# Designing a minibinder for a GIY-YIG domain protein

The target, a GIY-YIG domain-containing protein from Flavobacterium: MKFYYVYILRCFDGTFYTGITNNVEARLNQHNAGLNPESYTYTRRPVNLEYIQEFTDPAQAIAFEKKFKKWSKAKKEALIKNDFDAIQALAECRNASHSKYKP

The starting binder, 92 residues long: SPKEFLELFLDFRDEGEADALIEILIDYLREELEKKKKKKKKKKKKGDSKEEIEEEFESFLSSIRKEFGDGAKDFDDAFSEMRSVFLKVLNQ

The two are predicted to dock like this:
Amino acid sequence: MKFYYVYILRCFDGTFYTGITNNVEARLNQHNAGLNPESYTYTRRPVNLEYIQEFTDPAQAIAFEKKFKKWSKAKKEALIKNDFDAIQALAECRNASHSKYKP
Amino acid sequence: SPKEFLELFLDFRDEGEADALIEILIDYLREELEKKKKKKKKKKKKGDSKEEIEEEFESFLSSIRKEFGDGAKDFDDAFSEMRSVFLKVLNQ
């Protein structure tokens, strides 16, 4: 019924921002419009959506985002370019592994 | 758990993303209100009320305070900040 998203933005300076939202389009527009001067992305606009993961359970989305934030830049780069290791780790969840939603 | 949500709020606040977490909380509270209306039979057809959501939020804060017990006073500023963000997001 409700969907929640964990996403990665690539900032203008090449760094990454990890966030969570229930509406990616609105949140992306907010980042690029500069609605939050305290945000990491404010001084690093424009930002581009590089990765998105959909969840129906907000607790799972929050747990994933917390783990994801702790990842190094190199791990995030690897995830964006090569998703196979992450897919292999998730293969035990039969329905979750077959996604039709690509950004 | 209630304790975990407070820690999440502080983490998100430090990153300037407290409103994103509160948006998710509001969606959760709306779903809980809908479940309560189904269980209690529909007495009214009003879908969502800001007052009802505010009541659910205060009940959620009370559960956090209860989990901390005597230590909850150390987080009064955090509770006030959480309420401020909640009202901001709710009134958007």

The target site spans strands (including Tyr4, Tyr17 and Ile20), helices (Arg27, Pro58, Ile62, Glu65, Lys66, Lys69) and loops (Lys2, Ser39, Tyr40). However plausible, all structures and binding effects here are computed, not measured.

## Mutant 1

The starting binder has no reliable docked position. How do tyrosine in place of its Phe12 (first helix) and valine in place of its Ile24 (second helix) affect binding?

Prediction: Very positively, making this the running best. Tyr12 lies against the target's Gly19, Ile20, Glu65 and Lys69, hydrogen-bonding to Glu65 and the Ile20 backbone. Val24 nestles among the target's Tyr4, Ile20, Pro58 and Ile62. A polar anchor and a compact hydrophobic group may complement each other, but neither can be credited alone.

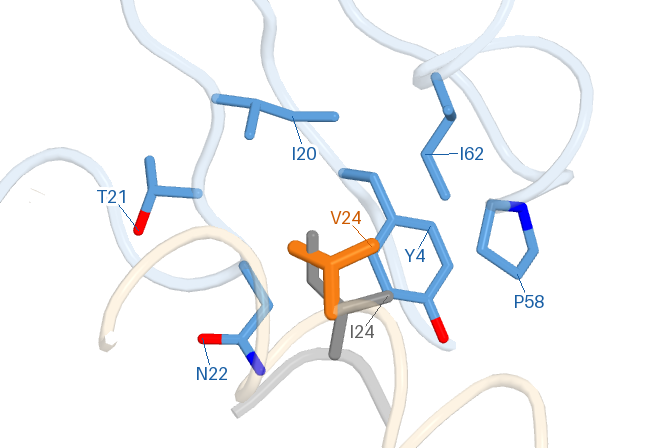
Valine in place of Ile24 near the target's Tyr4, Ile20, Pro58 and Ile62, with the old side chain gray, the new orange and target residues blue. The close-ups each come from a single predicted structure, whose polar contacts are dashed; some don't hold up in repeat predictions, and the text doesn't count them.

## Mutant 2

The binder's Glu23, in the second helix, only grazes the target's Asn22 and Arg27. With histidine in its place, is binding stronger or weaker than in the running best?

Prediction: Much weaker. The binder no longer docks convincingly. Such light contacts hardly explain this, though negative charge near the arginine may matter.

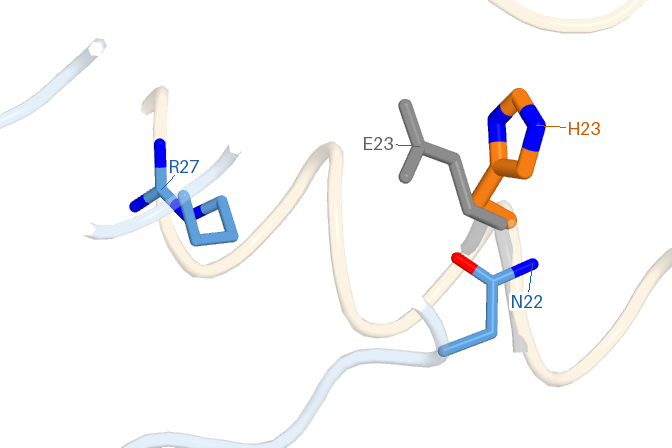
Histidine in place of Glu23, near the target's Asn22 and Arg27.

## Mutant 3

The binder's Glu15, in the first helix, rests on the target's Tyr17, forms a salt bridge with Lys69 and shares a backbone hydrogen bond with Tyr40. Is glycine in its place worth keeping?

Prediction: No, binding declines. Only the backbone bond survives, suggesting that the side chain's packing and charge contribute.

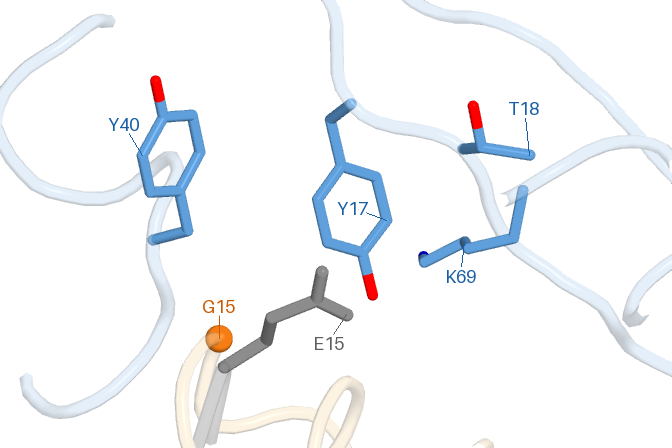
Glycine in place of Glu15, near the target's Tyr17, Tyr40 and Lys69.

## Mutant 4

The binder's Asp19, in the second helix, forms a salt bridge with the target's Arg27. Does leucine in its place make a better binder?

Prediction: No, a much worse one. Leu19 finds no stable partner, and although new contacts appear elsewhere, the binder's Tyr12 lets go of the target's Gly19 and Ile20. The charge pair probably helps seat the whole interface.

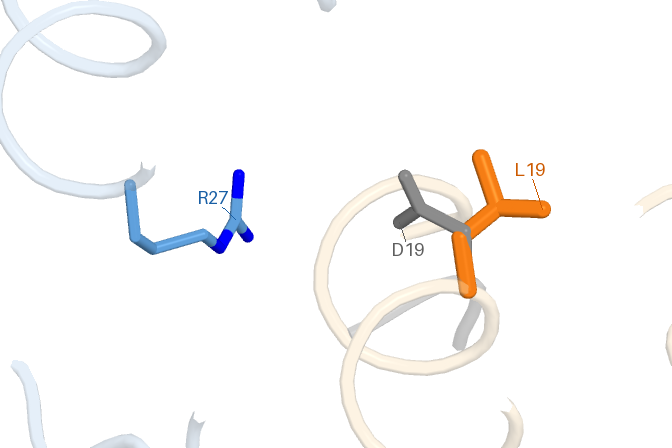
Leucine in place of Asp19, near the target's Arg27.

## Mutant 5

The binder's Leu8, in the first helix, leans on the target's Glu65, Lys66 and Lys69. What is the impact of glutamine in its place?

Prediction: Positive, most likely, and this becomes the running best. Gln8 still touches the target's Lys66 and hydrogen-bonds to Glu65 and the Ile62 backbone. A longer, more flexible side chain may fit this charged surface better than branched leucine.

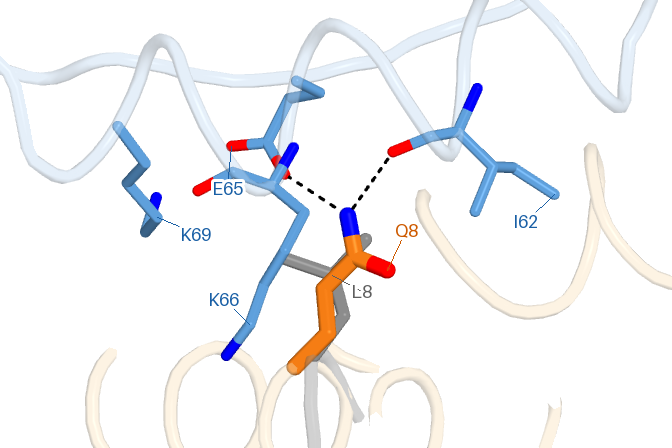
Glutamine in place of Leu8, near the target's Ile62, Glu65, Lys66 and Lys69.

## Mutant 6

The binder's Glu15 still contacts the target's Tyr17, Tyr40 and Lys69. Does valine in its place give a stronger binder or a weaker one?

Prediction: A far weaker one, with no dependable binding position. Valine cannot pair with lysine, and its branching close to the backbone may strain the end of the helix.

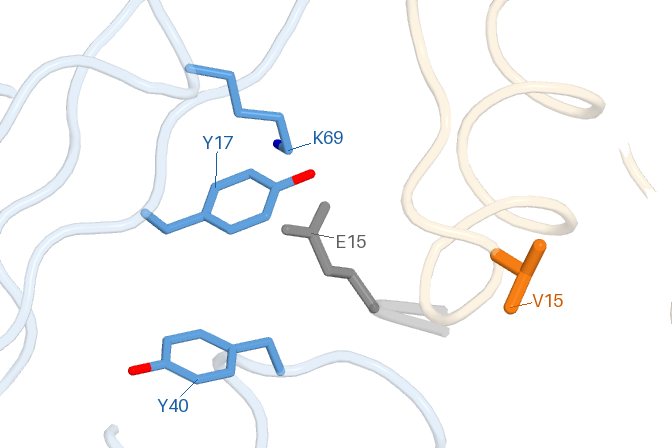
Valine in place of Glu15, overlaid on the earlier design's pose, near the target's Tyr17, Tyr40 and Lys69.

## Mutant 7

The binder's Leu21, in the second helix, sits against the target's Ile20. Would lysine in its place be worth adopting?

Prediction: No, binding falls sharply, and the docking becomes uncertain. Putting a charge into a hydrophobic contact is probably costly.

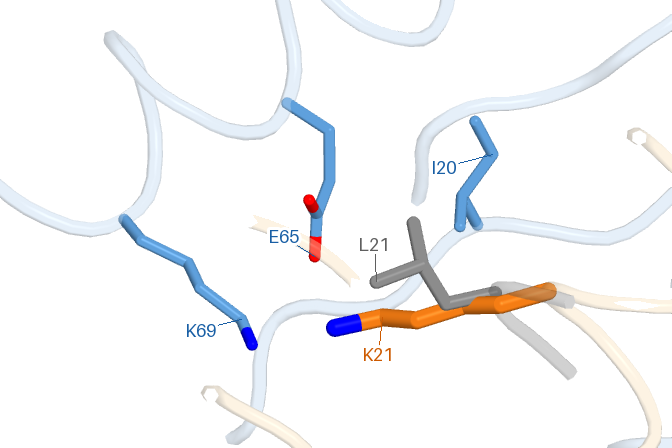
Lysine in place of Leu21, near the target's Ile20, Glu65 and Lys69.

## Mutant 8

The binder's Asp11 (first helix) brushes the target's Lys69, while its Glu31 (second helix) touches the target's Pro58 near the like-charged Asp57. Do asparagine in place of Asp11 and aspartate in place of Glu31 improve the binder?

Prediction: No, they worsen it. Asn11 makes no lasting contact, and Asp31 loses the proline while staying near the repelling charge. At the target's Lys66, a salt bridge from the binder's Glu7 gives way to packing by its Glu4. Either mutation could be responsible.

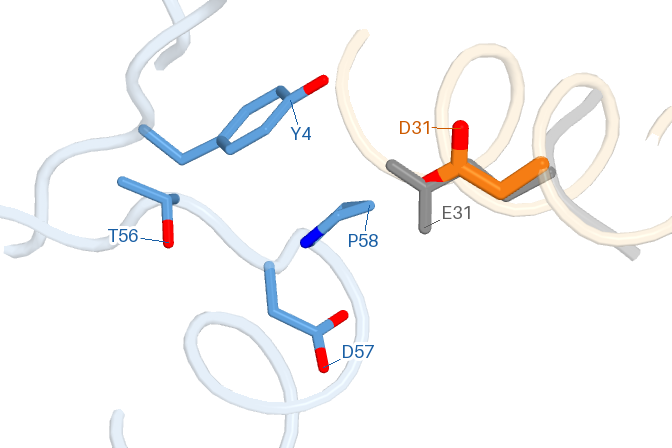
Aspartate in place of Glu31, near the target's Asp57 and Pro58.

## Mutant 9

In the running best, the binder's Glu23 now forms a salt bridge with the target's Arg27. How would you describe the impact of alanine in its place?

Prediction: Strongly negative. Ala23 holds no consistent contact. As with histidine, the missing negative charge is the likely cause.

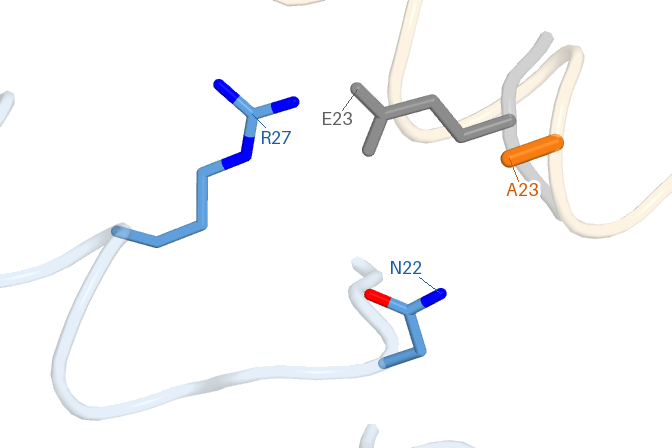
Alanine in place of Glu23, near the target's Asn22 and Arg27.

## Mutant 10

The binder's Asp19 also pairs with the target's Arg27. With asparagine in its place, is the mutant stronger or weaker than the running best?

Prediction: Much weaker. Asn19 has no steady partner and the binder shifts, making some new contacts but breaking the hydrogen bonds from its Gln8 and Tyr12 to the target's backbone. Asparagine is nearly the same shape as aspartate, which points to charge as the requirement.

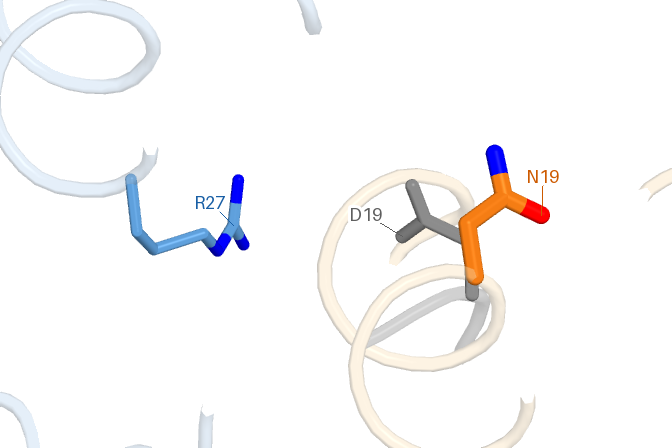
Asparagine in place of Asp19, near the target's Arg27.

## Mutant 11

Return to the binder's Glu23 and its salt bridge with the target's Arg27. Is aspartate in its place worth keeping?

Prediction: No, binding declines, though less than with alanine. Asp23 hydrogen-bonds to the target's Asn22 instead. It retains the charge but seems too short to reach the arginine.

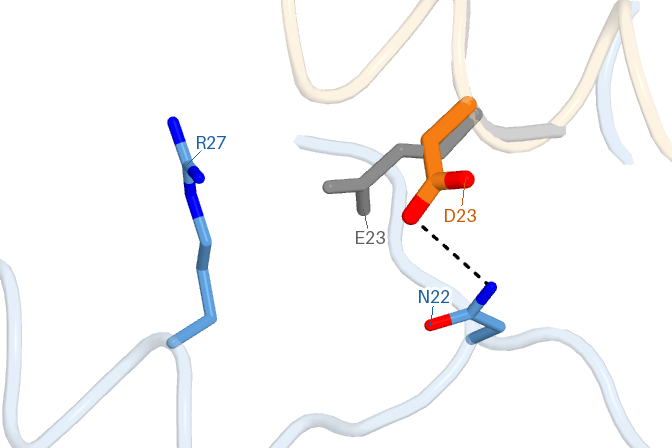
Aspartate in place of Glu23, near the target's Asn22 and Arg27.

## Mutant 12

The binder's Gln8 engages the target's Ile62, Glu65 and Lys66, and its Glu31 touches the target's Pro58 near Asp57. Do asparagine in place of Gln8 and aspartate in place of Glu31 make a better binder?

Prediction: No, a far worse one, lacking a credible docked position. Both side chains are shorter and may fall short of their partners, but their effects cannot be separated.

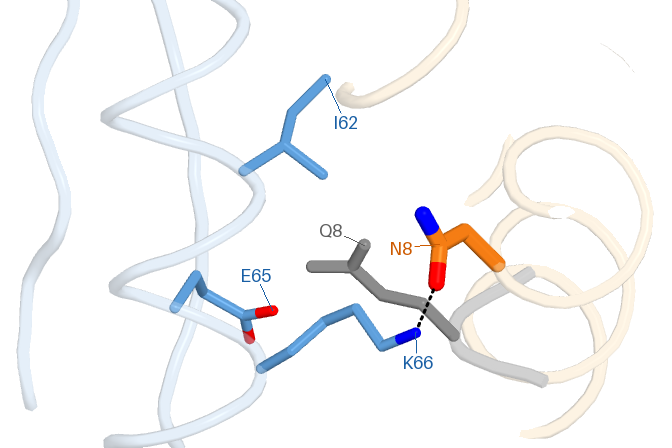
Asparagine in place of Gln8, near the target's Ile62, Glu65 and Lys66.

## Mutant 13

The binder's Leu25, in the second helix, scarcely reaches the target's Ile62. What does phenylalanine in its place do to binding?

Prediction: It most likely helps, and this is the new running best. Phe25 presses against the target's Ile62, and the binder's Asp27 gains contact with the target's Pro58. The larger ring probably fills a hydrophobic gap.

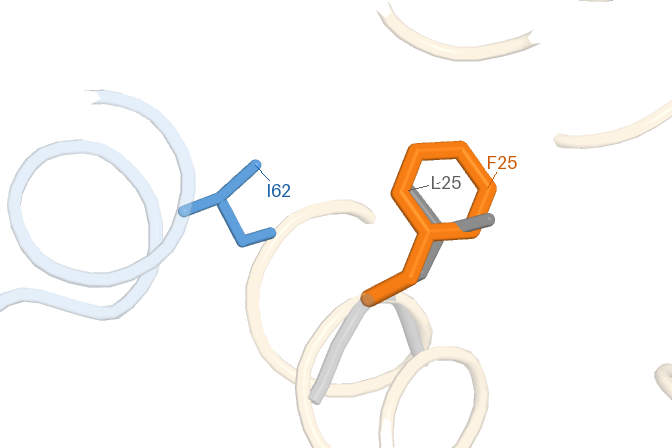
Phenylalanine in place of Leu25, near the target's Ile62.

## Mutant 14

The binder's Glu15 now hydrogen-bonds to the target's Tyr17, besides its earlier contacts with Tyr17, Tyr40 and Lys69. In this setting, does valine in its place strengthen or weaken binding?

Prediction: It weakens it greatly. Val15 touches both target tyrosines, but the hydrogen bonds and salt bridge are gone. Packing alone apparently cannot replace them.

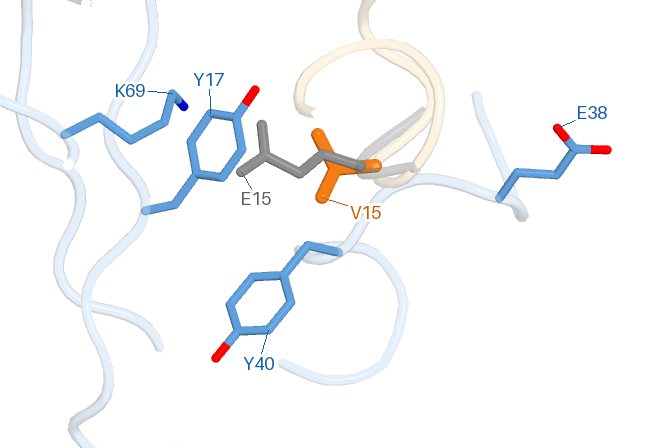
Valine in place of Glu15, near the target's Tyr17, Tyr40 and Lys69.

## Mutant 15

The binder's Glu17, early in the second helix, lies against the target's Tyr17 and His31, pairs with Arg27 and hydrogen-bonds to Ser39. Would aspartate in its place be worth adopting?

Prediction: Not especially; binding barely changes, so Glu17 stays. Asp17 gives up the target's His31 and Ser39 but keeps Arg27 and Tyr17, hydrogen-bonding to the tyrosine as the binder's Glu15 stops doing so. Charge seems to count more than length here.

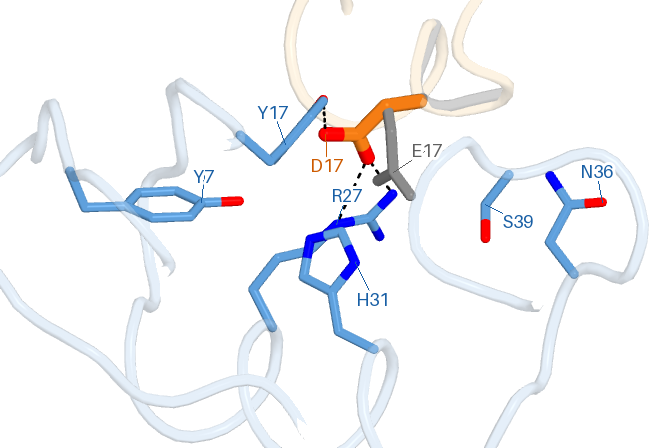
Aspartate in place of Glu17, near the target's Tyr17, Arg27, His31 and Ser39.

## Mutant 16

The binder's Gln8 hydrogen-bonds to the target's Glu65 and Ile62 backbone, and its Glu17 pairs with the target's Arg27. Do methionine in place of Gln8 and aspartate in place of Glu17 improve the binder?

Prediction: No, it is about the same, and the running best stands. Met8 packs along the target's Ile62, Glu65 and Lys66, while Asp17 behaves as before. The binder's Ala20 gains contact with the target's Arg27, but its Glu23 salt bridge and Phe25 contact lapse, at no clear net cost. Since Asp17 alone changes little, reach may matter more than hydrogen bonding at position 8.

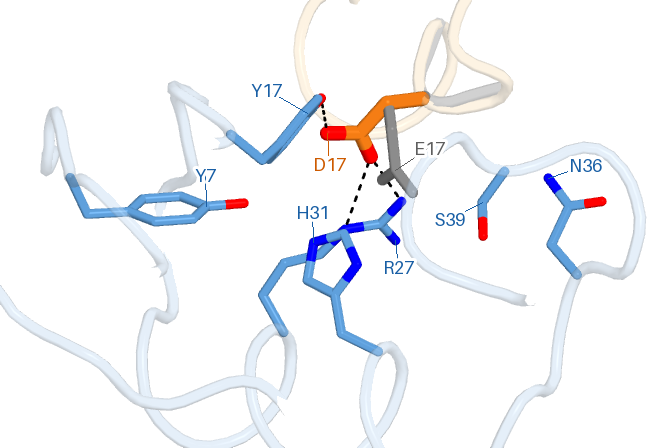
Aspartate in place of Glu17, near the target's Tyr17, Arg27, His31 and Ser39.

## Mutant 17

The binder's Glu17 contacts the target's Tyr17, Arg27, His31 and Ser39. What is the impact of serine in its place?

Prediction: Strongly negative. Ser17 manages only a hydrogen bond to the target's Tyr17, and the binder's Tyr12 slips off the target's Gly19. Comparison with aspartate suggests that the lost salt bridge is the main cost.

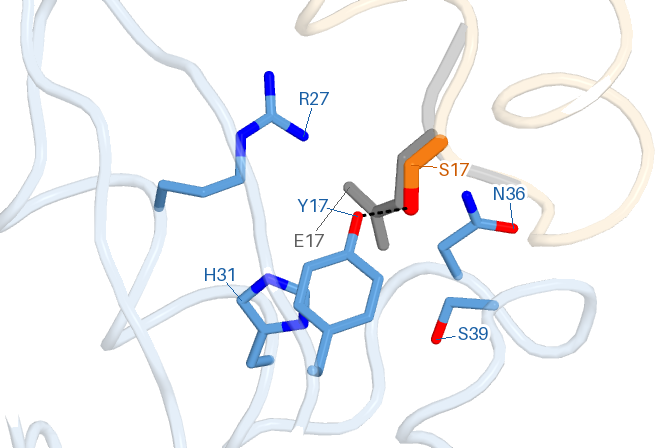
Serine in place of Glu17, near the target's Tyr17, Arg27 and Ser39.

## Mutant 18

With glycine in place of the binder's Glu17, which makes those same contacts, is binding stronger or weaker?

Prediction: Far weaker, with no trustworthy docking. Glycine offers the target's Arg27 no charged partner and may also loosen the binder's helix.

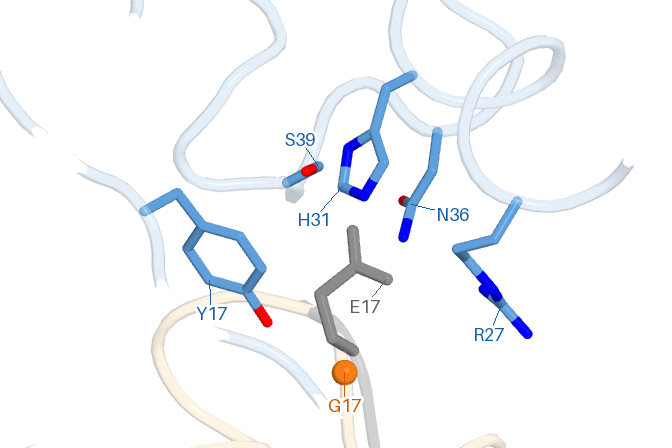
Glycine in place of Glu17, overlaid on the earlier design's pose, near the target's Tyr17, Arg27 and His31.

## Mutant 19

The binder's Glu17 pairs with the target's Arg27. Its Asp27, in the same helix, forms a salt bridge with the target's Lys2, hydrogen-bonds to Tyr4 and touches Pro58. Are tyrosine in place of Glu17 and isoleucine in place of Asp27 worth keeping?

Prediction: No, binding drops steeply, and the binder has no settled position. Removing two salt bridges is a likely reason, though each mutation's share is unknown.

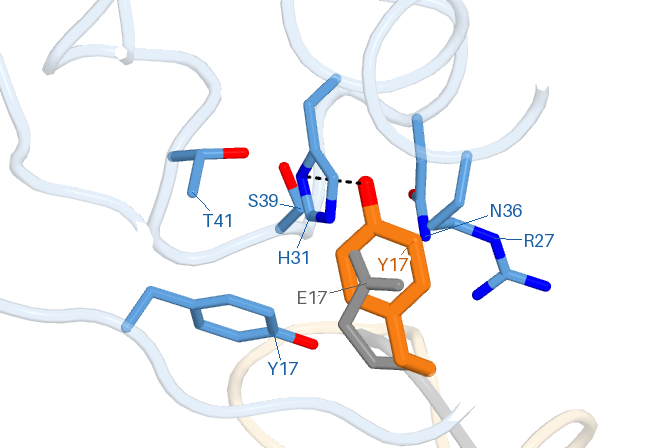
Tyrosine in place of Glu17, near the target's Tyr17, Arg27, His31 and Ser39.

## What the target wants

The best design overall is mutant 13, carrying Gln8, Tyr12, Val24 and Phe25. It has a confidently modelled interface and is predicted to bind far better than the start.

Its sequence: SPKEFLEQFLDYRDEGEADALIEVFIDYLREELEKKKKKKKKKKKKGDSKEEIEEEFESFLSSIRKEFGDGAKDFDDAFSEMRSVFLKVLNQ

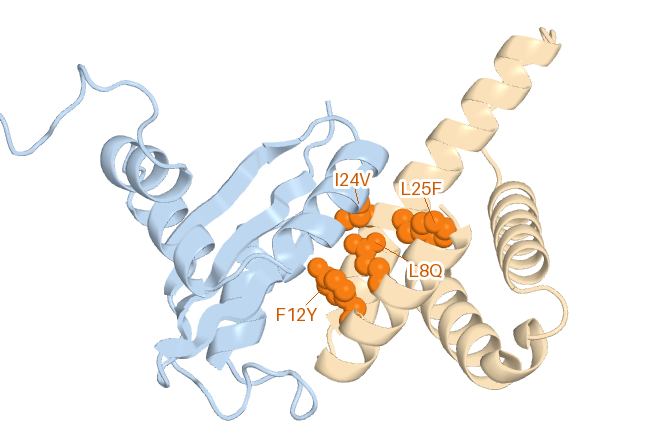
The final complex, with the target pale blue, the binder pale orange and side chains that differ from the start as orange spheres.

The predictions favor acidic binder residues around the target's Arg27: glutamate or aspartate at 17, aspartate at 19 and the longer glutamate at 23. They also favor glutamate at 15, facing the target's Tyr17 and Lys69. The binder's Asp27 pairs with the target's Lys2, though it is never tested alone.

Over the target's Ile20, Pro58 and Ile62, the models favor hydrophobic groups: the binder's Leu21, Val24 and Phe25. Beside the target's Glu65, they favor Tyr12, introduced together with Val24, and a long, flexible side chain at 8, either glutamine or apparently methionine.

The predictions argue against removing the negative charge at binder positions 15, 17, 19 or 23, and against lysine at 21. Shortening a side chain calls for care: it appears tolerable at 17 if the charge stays, costly at 23, and suspect at 8 and 31.